The binder covered a largely helical surface of the molybdopterin synthase catalytic subunit, where methionines and alanines lay among charged side chains and a tryptophan stood on a neighboring strand. All structures and binding effects described here were predicted by a model and are not experimental findings.

The target sequence was: MADIDVKLLPETLDPVHEHAAFLACFGHLGAVTAFTGVVRAAAKDAIVDYLYLDWYPGMTEASMTAIAEMAAERFDVAALVIRHRCAEVKSGQPVVFVAAASAHRRAAFEAVDYMMDRLKSEAALWKREVGPEIDRWIEPTGKDAEDLQRWSKP

The starting design, a 92-residue minibinder, was: QKNRFKRYFEKFKDYLEALKEWAKEEKKKGFDKERLEELIEKAEDILDISEKDNFSEDSVFALLRLLKAIARIIFLFSHRETRKFVIEILRR

The predicted pose of the binder on its target:
Amino acid sequence: MADIDVKLLPETLDPVHEHAAFLACFGHLGAVTAFTGVVRAAAKDAIVDYLYLDWYPGMTEASMTAIAEMAAERFDVAALVIRHRCAEVKSGQPVVFVAAASAHRRAAFEAVDYMMDRLKSEAALWKREVGPEIDRWIEPTGKDAEDLQRWSKP
Amino acid sequence: QKNRFKRYFEKFKDYLEALKEWAKEEKKKGFDKERLEELIEKAEDILDISEKDNFSEDSVFALLRLLKAIARIIFLFSHRETRKFVIEILRR
């Protein structure tokens, strides 16, 4: 039974601290991998000052937990962490941290990759890009849908 | 683990019922009542399937996508305070 720890953060995310804490608890398993997502200052055709991530209390956390639990069923991992920001996240700030620990390198890599693909499309979060020339709600892309297809059975 | 999914989605059934009642009273111009009702019906169908297939990966993610779509409609036609009101109804 995997150790799953999922949190939605209205405040600053510190990926260095999260990574160090995860290693301290689960590094003995042998393989640890993590991903940090950071808000980029540019989107397609405009400068982005910040993202606003709206959420639905209870529902958002449940959607992220479901993603982690499916990852734990699919991959041979012993521990998984998701830390996702909500509310305002300025350009250059971390928005998401995902980590997995396993005895097996490949399982840890794949669990993190899987969880990130699922979070982008299926977590109950709604993203608004705000900058000098833009203020728009954004949808998952066709590429995000293609990324999910990698996890379809056979 | 599976019991946890069941508890969350059982509460979602109550939420869908509250949304149906809320939608009957919503008079806001441009509100797509028919689309919301369609998504609710699809969500109810998938909930029934999910219970039968013990919350398979396909069923869980279909529900998550529907949940997200439903919440987005509410968000488009409701302010944050209206969203808080719907949450309070669910606690009753």

At the outset, the binder's helix 1 ran along the target's Met59, Ala62, Ala66 and Glu69, while helix 3 reached from the target's Met70 and Arg118 to its Trp126. Each round altered the incumbent, the best design up to that point.

In round 1, when Ala71 to Val was applied, binding was predicted to strengthen. This helix 3 position already rested against the target's Met59 and Trp126, and valine kept both while also reaching Tyr56. Its branched side chain probably filled space among these large hydrophobic residues that alanine had left open. The variant became the incumbent.

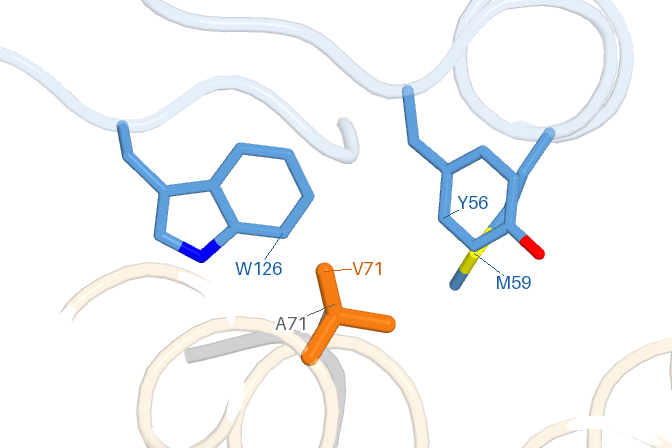
Ala71 to Val is shown with the old side chain in gray, the new one in orange, and the target's Tyr56, Met59 and Trp126 in blue. Throughout, dashed lines are the polar contacts of just the one model drawn; some don't hold up in repeat predictions, and the text doesn't count them.

Round 2 changed Lys68 to Leu, and a severe impairment of binding was predicted. From helix 3, the lysine had hydrogen-bonded to the target's backbone at Ser121, Ala123 and Leu125 and leaned against Trp126. With leucine, the model could not place the binder reliably. Leucine has no amino group to offer backbone carbonyls, so the change likely removed an anchor. It was discarded.

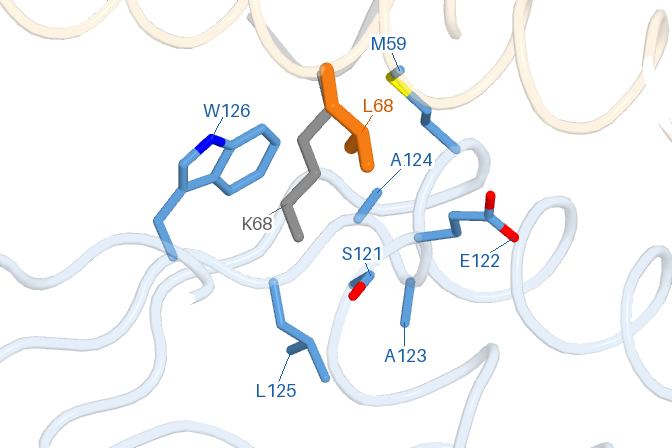
Lys68 to Leu is shown with the target's Met59 and Ser121 through Trp126.

In round 3, Arg4 to His with Leu67 to Asn compromised predicted affinity. On helix 1, the salt bridge to the target's Glu69 gave way to a hydrogen bond from histidine. On helix 3, asparagine still met the target's Met59, but set a polar amide against a hydrophobic side chain. Either could have been costly, and neither was kept.

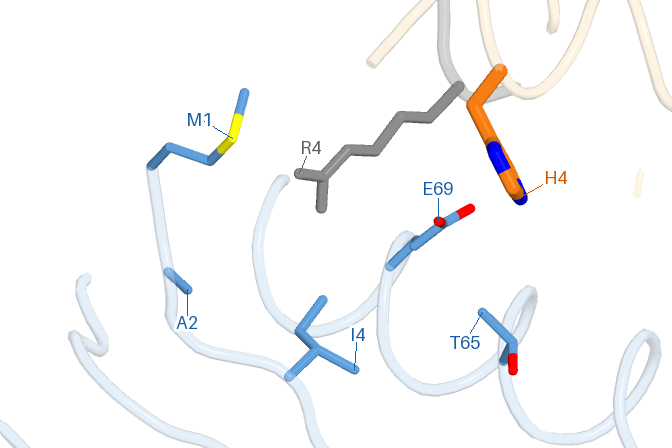
Arg4 to His is shown with target residues including Thr65 and Glu69.

For round 4, His79 to Pro with Thr82 to Ser, the computed effect on binding was strongly favorable. Neither position, in the loop before helix 4 and in that helix, touched the target consistently before or after. Elsewhere, the binder's Lys11, Glu57 and Phe61 gained packing against the target's Ala62, Arg118 and Ala66, respectively, while its Val60 left the target's Met70 and its Phe75 left Asp54 and Trp126. Proline restricts the backbone, so the pair may have reshaped the turn and reseated the helices, though neither change could be credited alone. Both joined Val71 in the new incumbent.

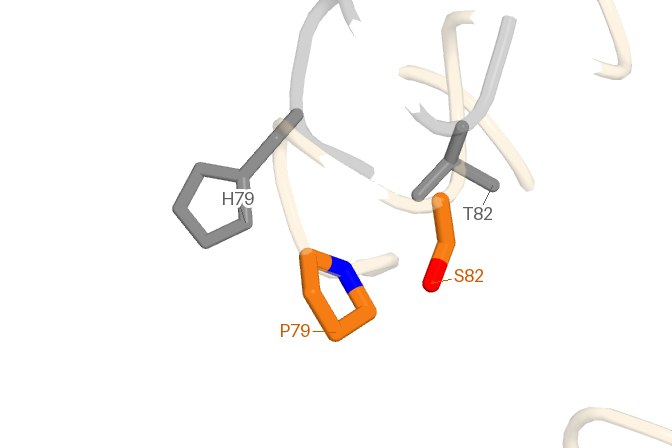
His79 to Pro and Thr82 to Ser are shown with the old binder laid onto the new pose and no target residue near enough to draw.

Round 5 tested Gln1 to Ser with Tyr15 to His, and the model judged the pair highly detrimental. The first position only grazed the target with either residue. Tyr15, on helix 1, had lain against the target's Met59 and hydrogen-bonded to its backbone, whereas histidine engaged the target's Tyr56 in a shifted pose. The incumbent stayed.

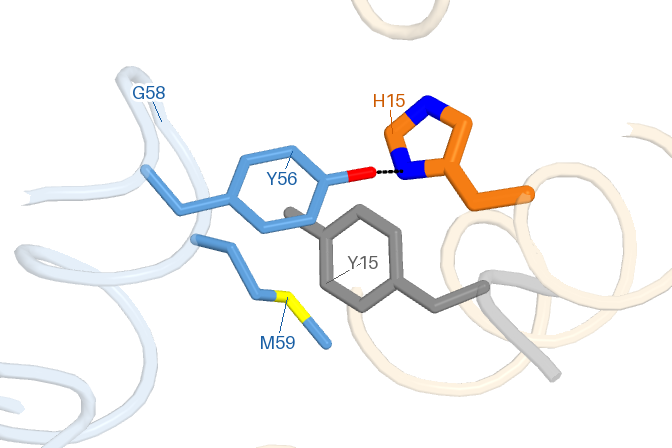
Tyr15 to His is shown with the target's Tyr56, Gly58 and Met59.

When Arg80 to Glu and Val86 to Tyr were applied in round 6, binding was expected to weaken sharply. Neither helix 4 position had held a lasting contact, and glutamate made none. Tyrosine reached the target's Tyr56, Pro57 and Gly58, but the binder's Tyr8 lost the target's Thr65, Ala66 and Glu69. New contacts on one helix seemed to come at another's expense, and the pair was dropped.

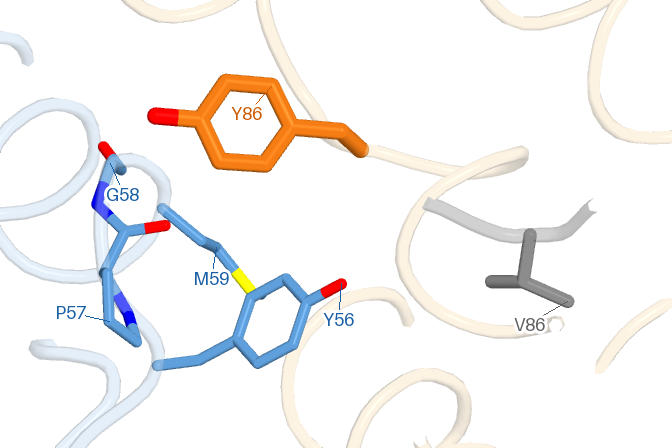
Val86 to Tyr is shown with the target's Tyr56 through Met59, the old binder laid onto the new pose.

Round 7 changed Leu76 to Pro, with a large impairment of predicted binding. Neither residue stayed in touch with the target, yet the pose moved and the binder's Phe5 came off the target's Met70. Proline lacks the backbone hydrogen donor a helix needs, and it probably distorted helix 3. Leucine was retained.

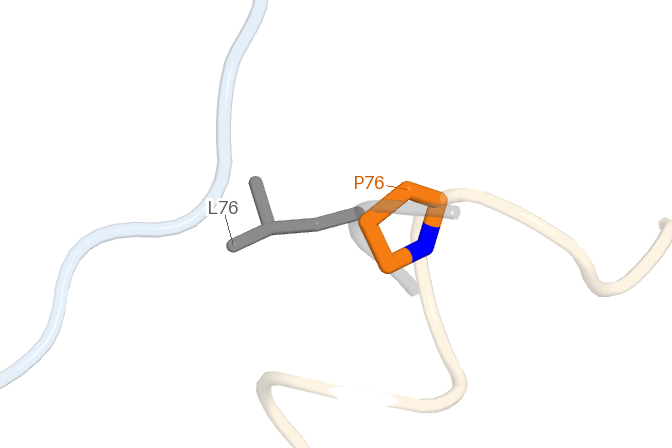
Leu76 to Pro is shown with the old binder laid onto the new pose and no target residue in range.

In round 8, Gln1 to Ser on its own greatly compromised modelled affinity. Both residues merely brushed the target's Glu73 from the binder's N-terminus. The binder's Lys11 and Phe61 lost their packing on the target's Ala62 and Ala66, but the local contacts did not explain so large an effect. The change was set aside.

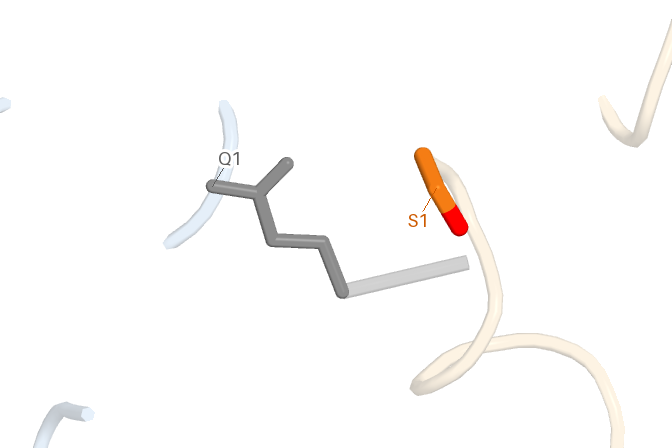
Gln1 to Ser is shown with the old binder laid onto the new pose and no target residue close by.

For round 9, Arg4 to Leu with Tyr8 to Ile, the predicted effect on binding was strongly unfavorable. Arg4 had formed salt bridges with the target's Glu69 and Glu73, while leucine could only rest against Glu69. Tyr8 had spanned the target's Ala62, Thr65, Ala66 and Glu69, and the shorter isoleucine covered just Thr65 and Ala66. Helix 1 gave up both charge pairing and coverage, either of which could have mattered. The incumbent stood.

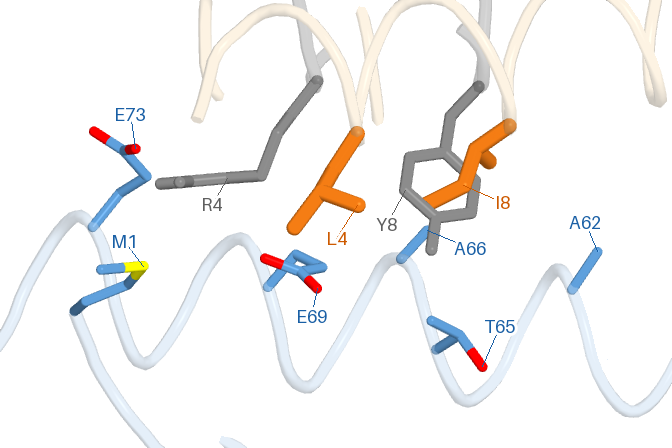
Tyr8 to Ile and Arg4 to Leu are shown with target residues including Ala62, Thr65, Ala66, Glu69 and Glu73.

Round 10 tested Tyr15 to His alone, and the computed verdict was heavily detrimental. Histidine again traded the target's Met59 for Tyr56, and the pose again moved. This change was thus sufficient for a large loss, plausibly because the smaller ring could not reproduce tyrosine's packing and long-reaching hydrogen bond. Tyrosine stayed.

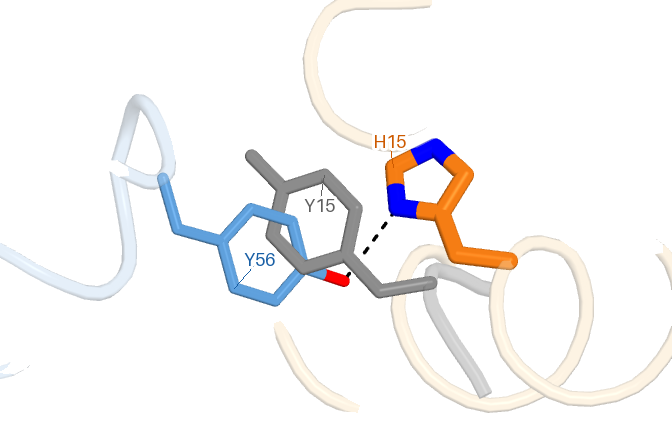
Tyr15 to His is shown with the target's Tyr56, the old binder laid onto the new pose.

When Tyr8 to Met was applied in round 11, binding was predicted to weaken greatly. Methionine still reached the target's Thr65, Ala66 and Glu69 but, like isoleucine, missed Ala62. A broad ring appeared to cover this helical face better than either aliphatic chain, and the change was not adopted.

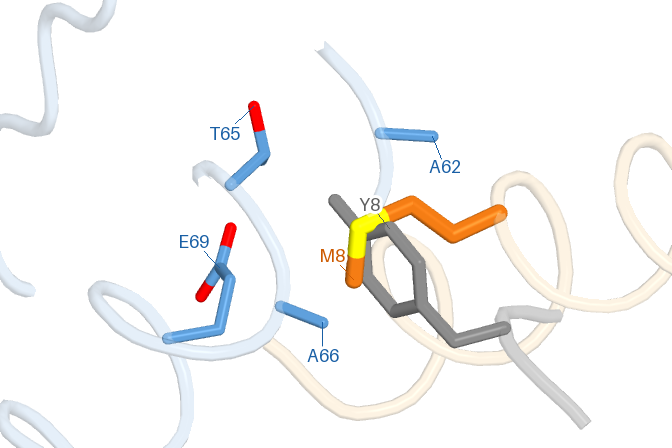
Tyr8 to Met is shown with the target's Ala62, Thr65, Ala66 and Glu69.

Round 12 changed Ile87 to Glu, and a marked impairment followed in modelled binding. Isoleucine on helix 4 had rested against the target's Tyr56, whereas glutamate found no stable partner, and the binder's Tyr8 lost much of its packing. A carboxylate presumably preferred water to that aromatic surface. The incumbent was unchanged.

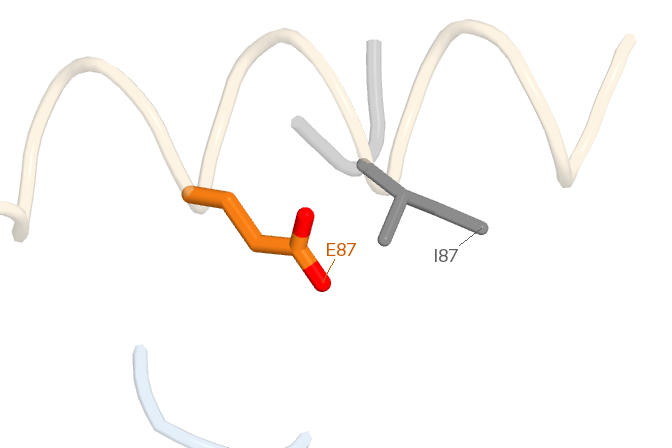
Ile87 to Glu is shown with the old binder laid onto the new pose and no target residue within range.

In round 13, Val86 to Tyr alone badly compromised predicted affinity. Where valine had made no regular contact, tyrosine lay along the target's Tyr56 through Met59 and hydrogen-bonded to the backbone there. However, the binder's Tyr8 lost the target's Ala66 and Glu69, much as in round 6. The added bulk may have levered helix 1 out of its seat, and valine remained.

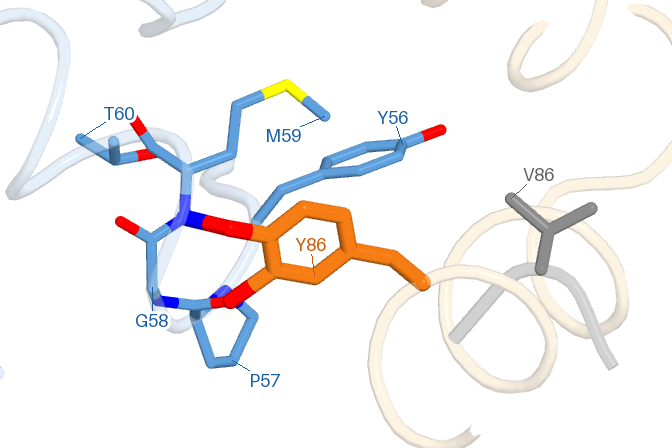
Val86 to Tyr is shown with the target's Tyr56 through Thr60, the old binder laid onto the new pose.

For round 14, Arg4 to Leu with Phe75 to Ser, the expected effect on binding was very unfavorable. The pair removed the charge that met the target's Glu69 and Glu73 and the helix 3 ring that met its Tyr56. No dependable pose emerged, so the loss could not be traced to either change. Neither was carried forward.

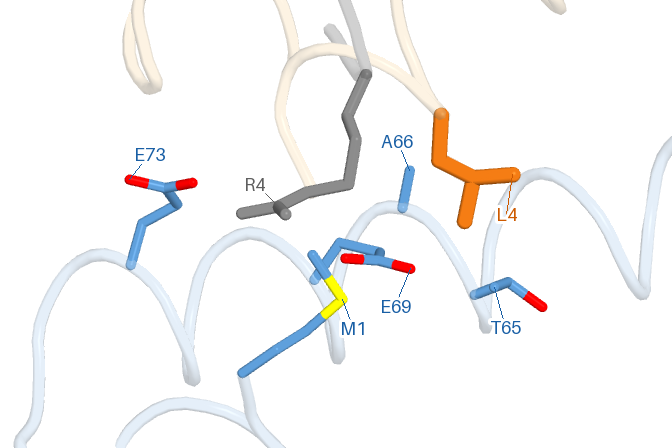
Arg4 to Leu is shown with target residues including Glu69 and Glu73, the variant laid onto the incumbent's pose.

Round 15 tested Arg7 to His with Asp58 to Asn, which the model rated strongly detrimental. Arg7 on helix 1 had only skimmed the target's Glu69, and Asp58 on helix 3 its Ser152. Neither replacement held a contact, and the binder's Leu90 lost its backbone hydrogen bond to the target's Met59. Such faint original contacts hardly explained the size of the loss. The incumbent held.

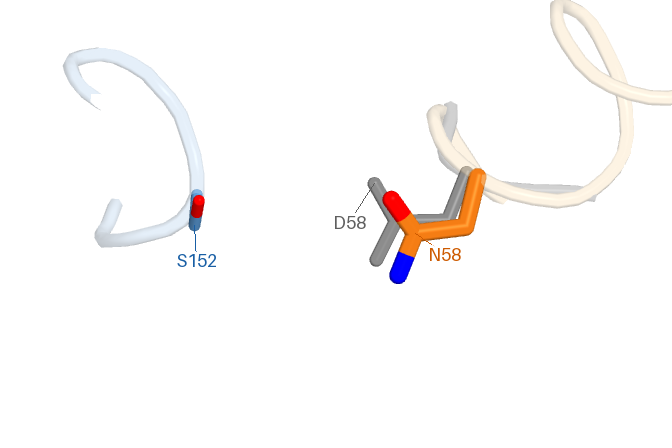
Asp58 to Asn is shown with the target's Ser152.

When Arg83 to Lys and Val86 to Tyr were applied in round 16, binding was predicted to weaken substantially. Both helix 4 positions gained partners, lysine forming a salt bridge with the target's Asp54 and tyrosine meeting its Tyr56. Yet the pose shifted, and the binder's Tyr8 lost packing, as in every variant carrying Tyr86. The pair was rejected.

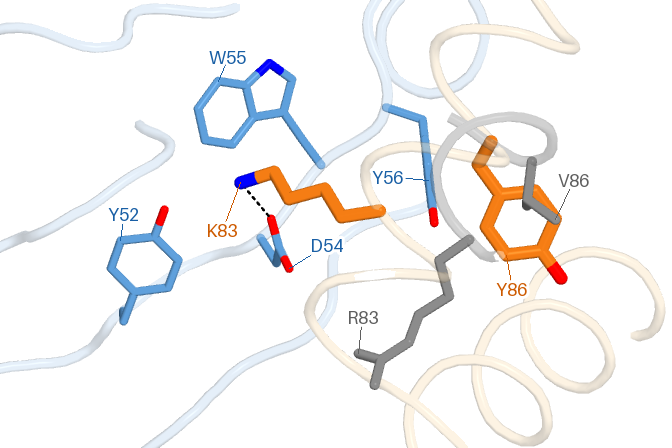
Val86 to Tyr and Arg83 to Lys are shown with the target's Tyr52, Asp54, Trp55 and Tyr56.

Round 17 changed Leu64 to Arg and Arg72 to Met, and the predicted result for binding was severe impairment. On helix 3, Leu64 had nestled against the target's Ser63 and Glu122, while Arg72 had lain on its Trp126 and paired with Glu139. The variant could not be placed with confidence. Crowding a long charged residue into the interface, losing the salt bridge, or both could have been responsible. Neither change was kept.

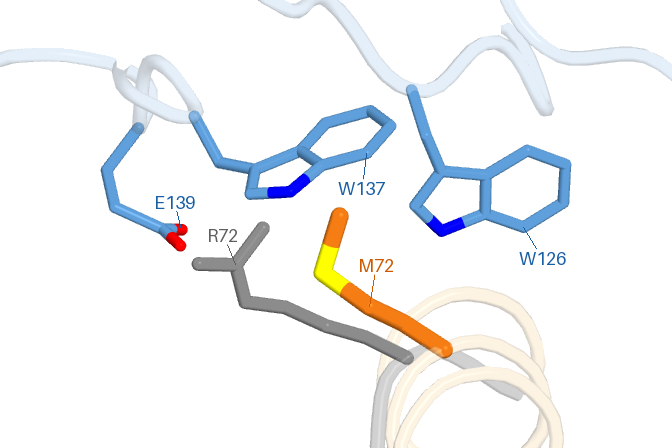
Arg72 to Met is shown with the target's Trp126, Trp137 and Glu139, the variant laid onto the incumbent's pose.

In round 18, Val71 to Ile with Leu90 to Val greatly compromised computed affinity. Isoleucine met the target's Tyr56, Met59 and Trp126. Leu90 on helix 4 had packed against the target's Tyr56 and Met59 and made a backbone hydrogen bond with the latter, while valine only grazed Pro57. That lost grip was a plausible cause, although crowding by isoleucine could not be excluded. The incumbent was retained.

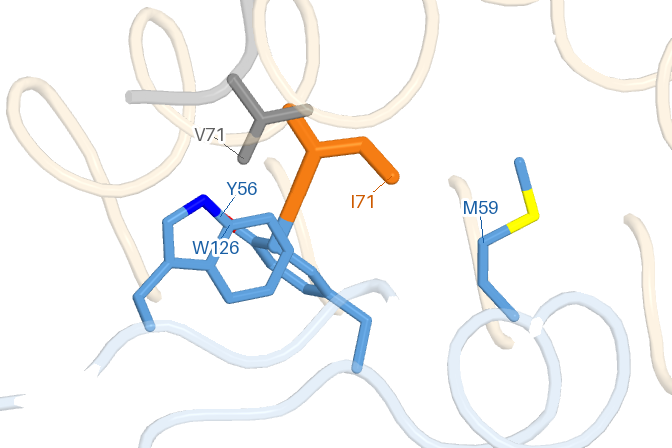
Val71 to Ile is shown with the target's Tyr56, Met59 and Trp126.

The best design overall was the one from round 4, carrying Ala71 to Val, His79 to Pro and Thr82 to Ser. It was predicted to bind far better than the start, with a confidently modelled interface.

Its sequence was: QKNRFKRYFEKFKDYLEALKEWAKEEKKKGFDKERLEELIEKAEDILDISEKDNFSEDSVFALLRLLKAIVRIIFLFSPRESRKFVIEILRR

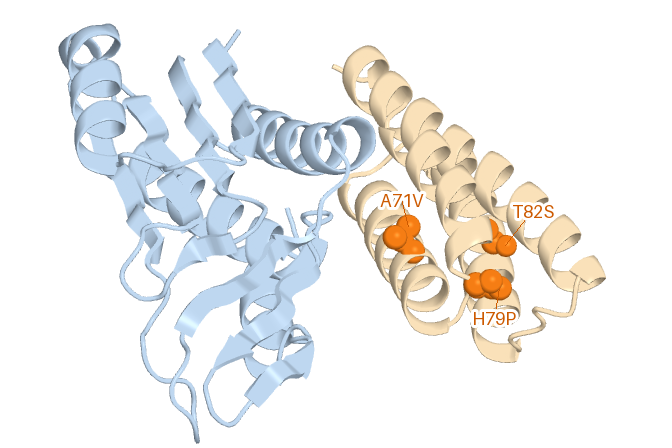
The final complex is shown with the target in pale blue, the binder in pale orange, and side chains differing from the start as orange spheres.

The predictions favored hydrophobic cover for the target's Tyr56, Met59 and Trp126, supplied by the binder's Val71, Phe75, Ile87 and Leu90. They favored tyrosine at binder position 8, across the target's Ala62 to Glu69, and at position 15, against its Met59. Lysine at binder position 68 suited the target's exposed backbone from Ser121 to Leu125. Away from the interface, Pro79 and Ser82 were favored as a pair.

The preferred model also matched charges, pairing the binder's Arg4 with the target's Glu69 and Glu73, Glu57 with Arg74 and Arg118, Arg65 with Glu122, and Arg72 with Glu139. Between them, the binder's Phe5 and Phe61 covered the target's Met70, and its Leu64 met Ser63. None of these binder positions was changed alone, so their individual worth remained uncertain.

On the binder, the predictions argued against replacing Lys68 with a nonpolar residue, shrinking Tyr8 or Tyr15, putting an acid at 87 or a bulky ring at 86, placing proline inside helix 3 at 76 and, for unclear reasons, serine at position 1. Added contacts were no guarantee of better predicted binding when helix 1 lost its packing in exchange.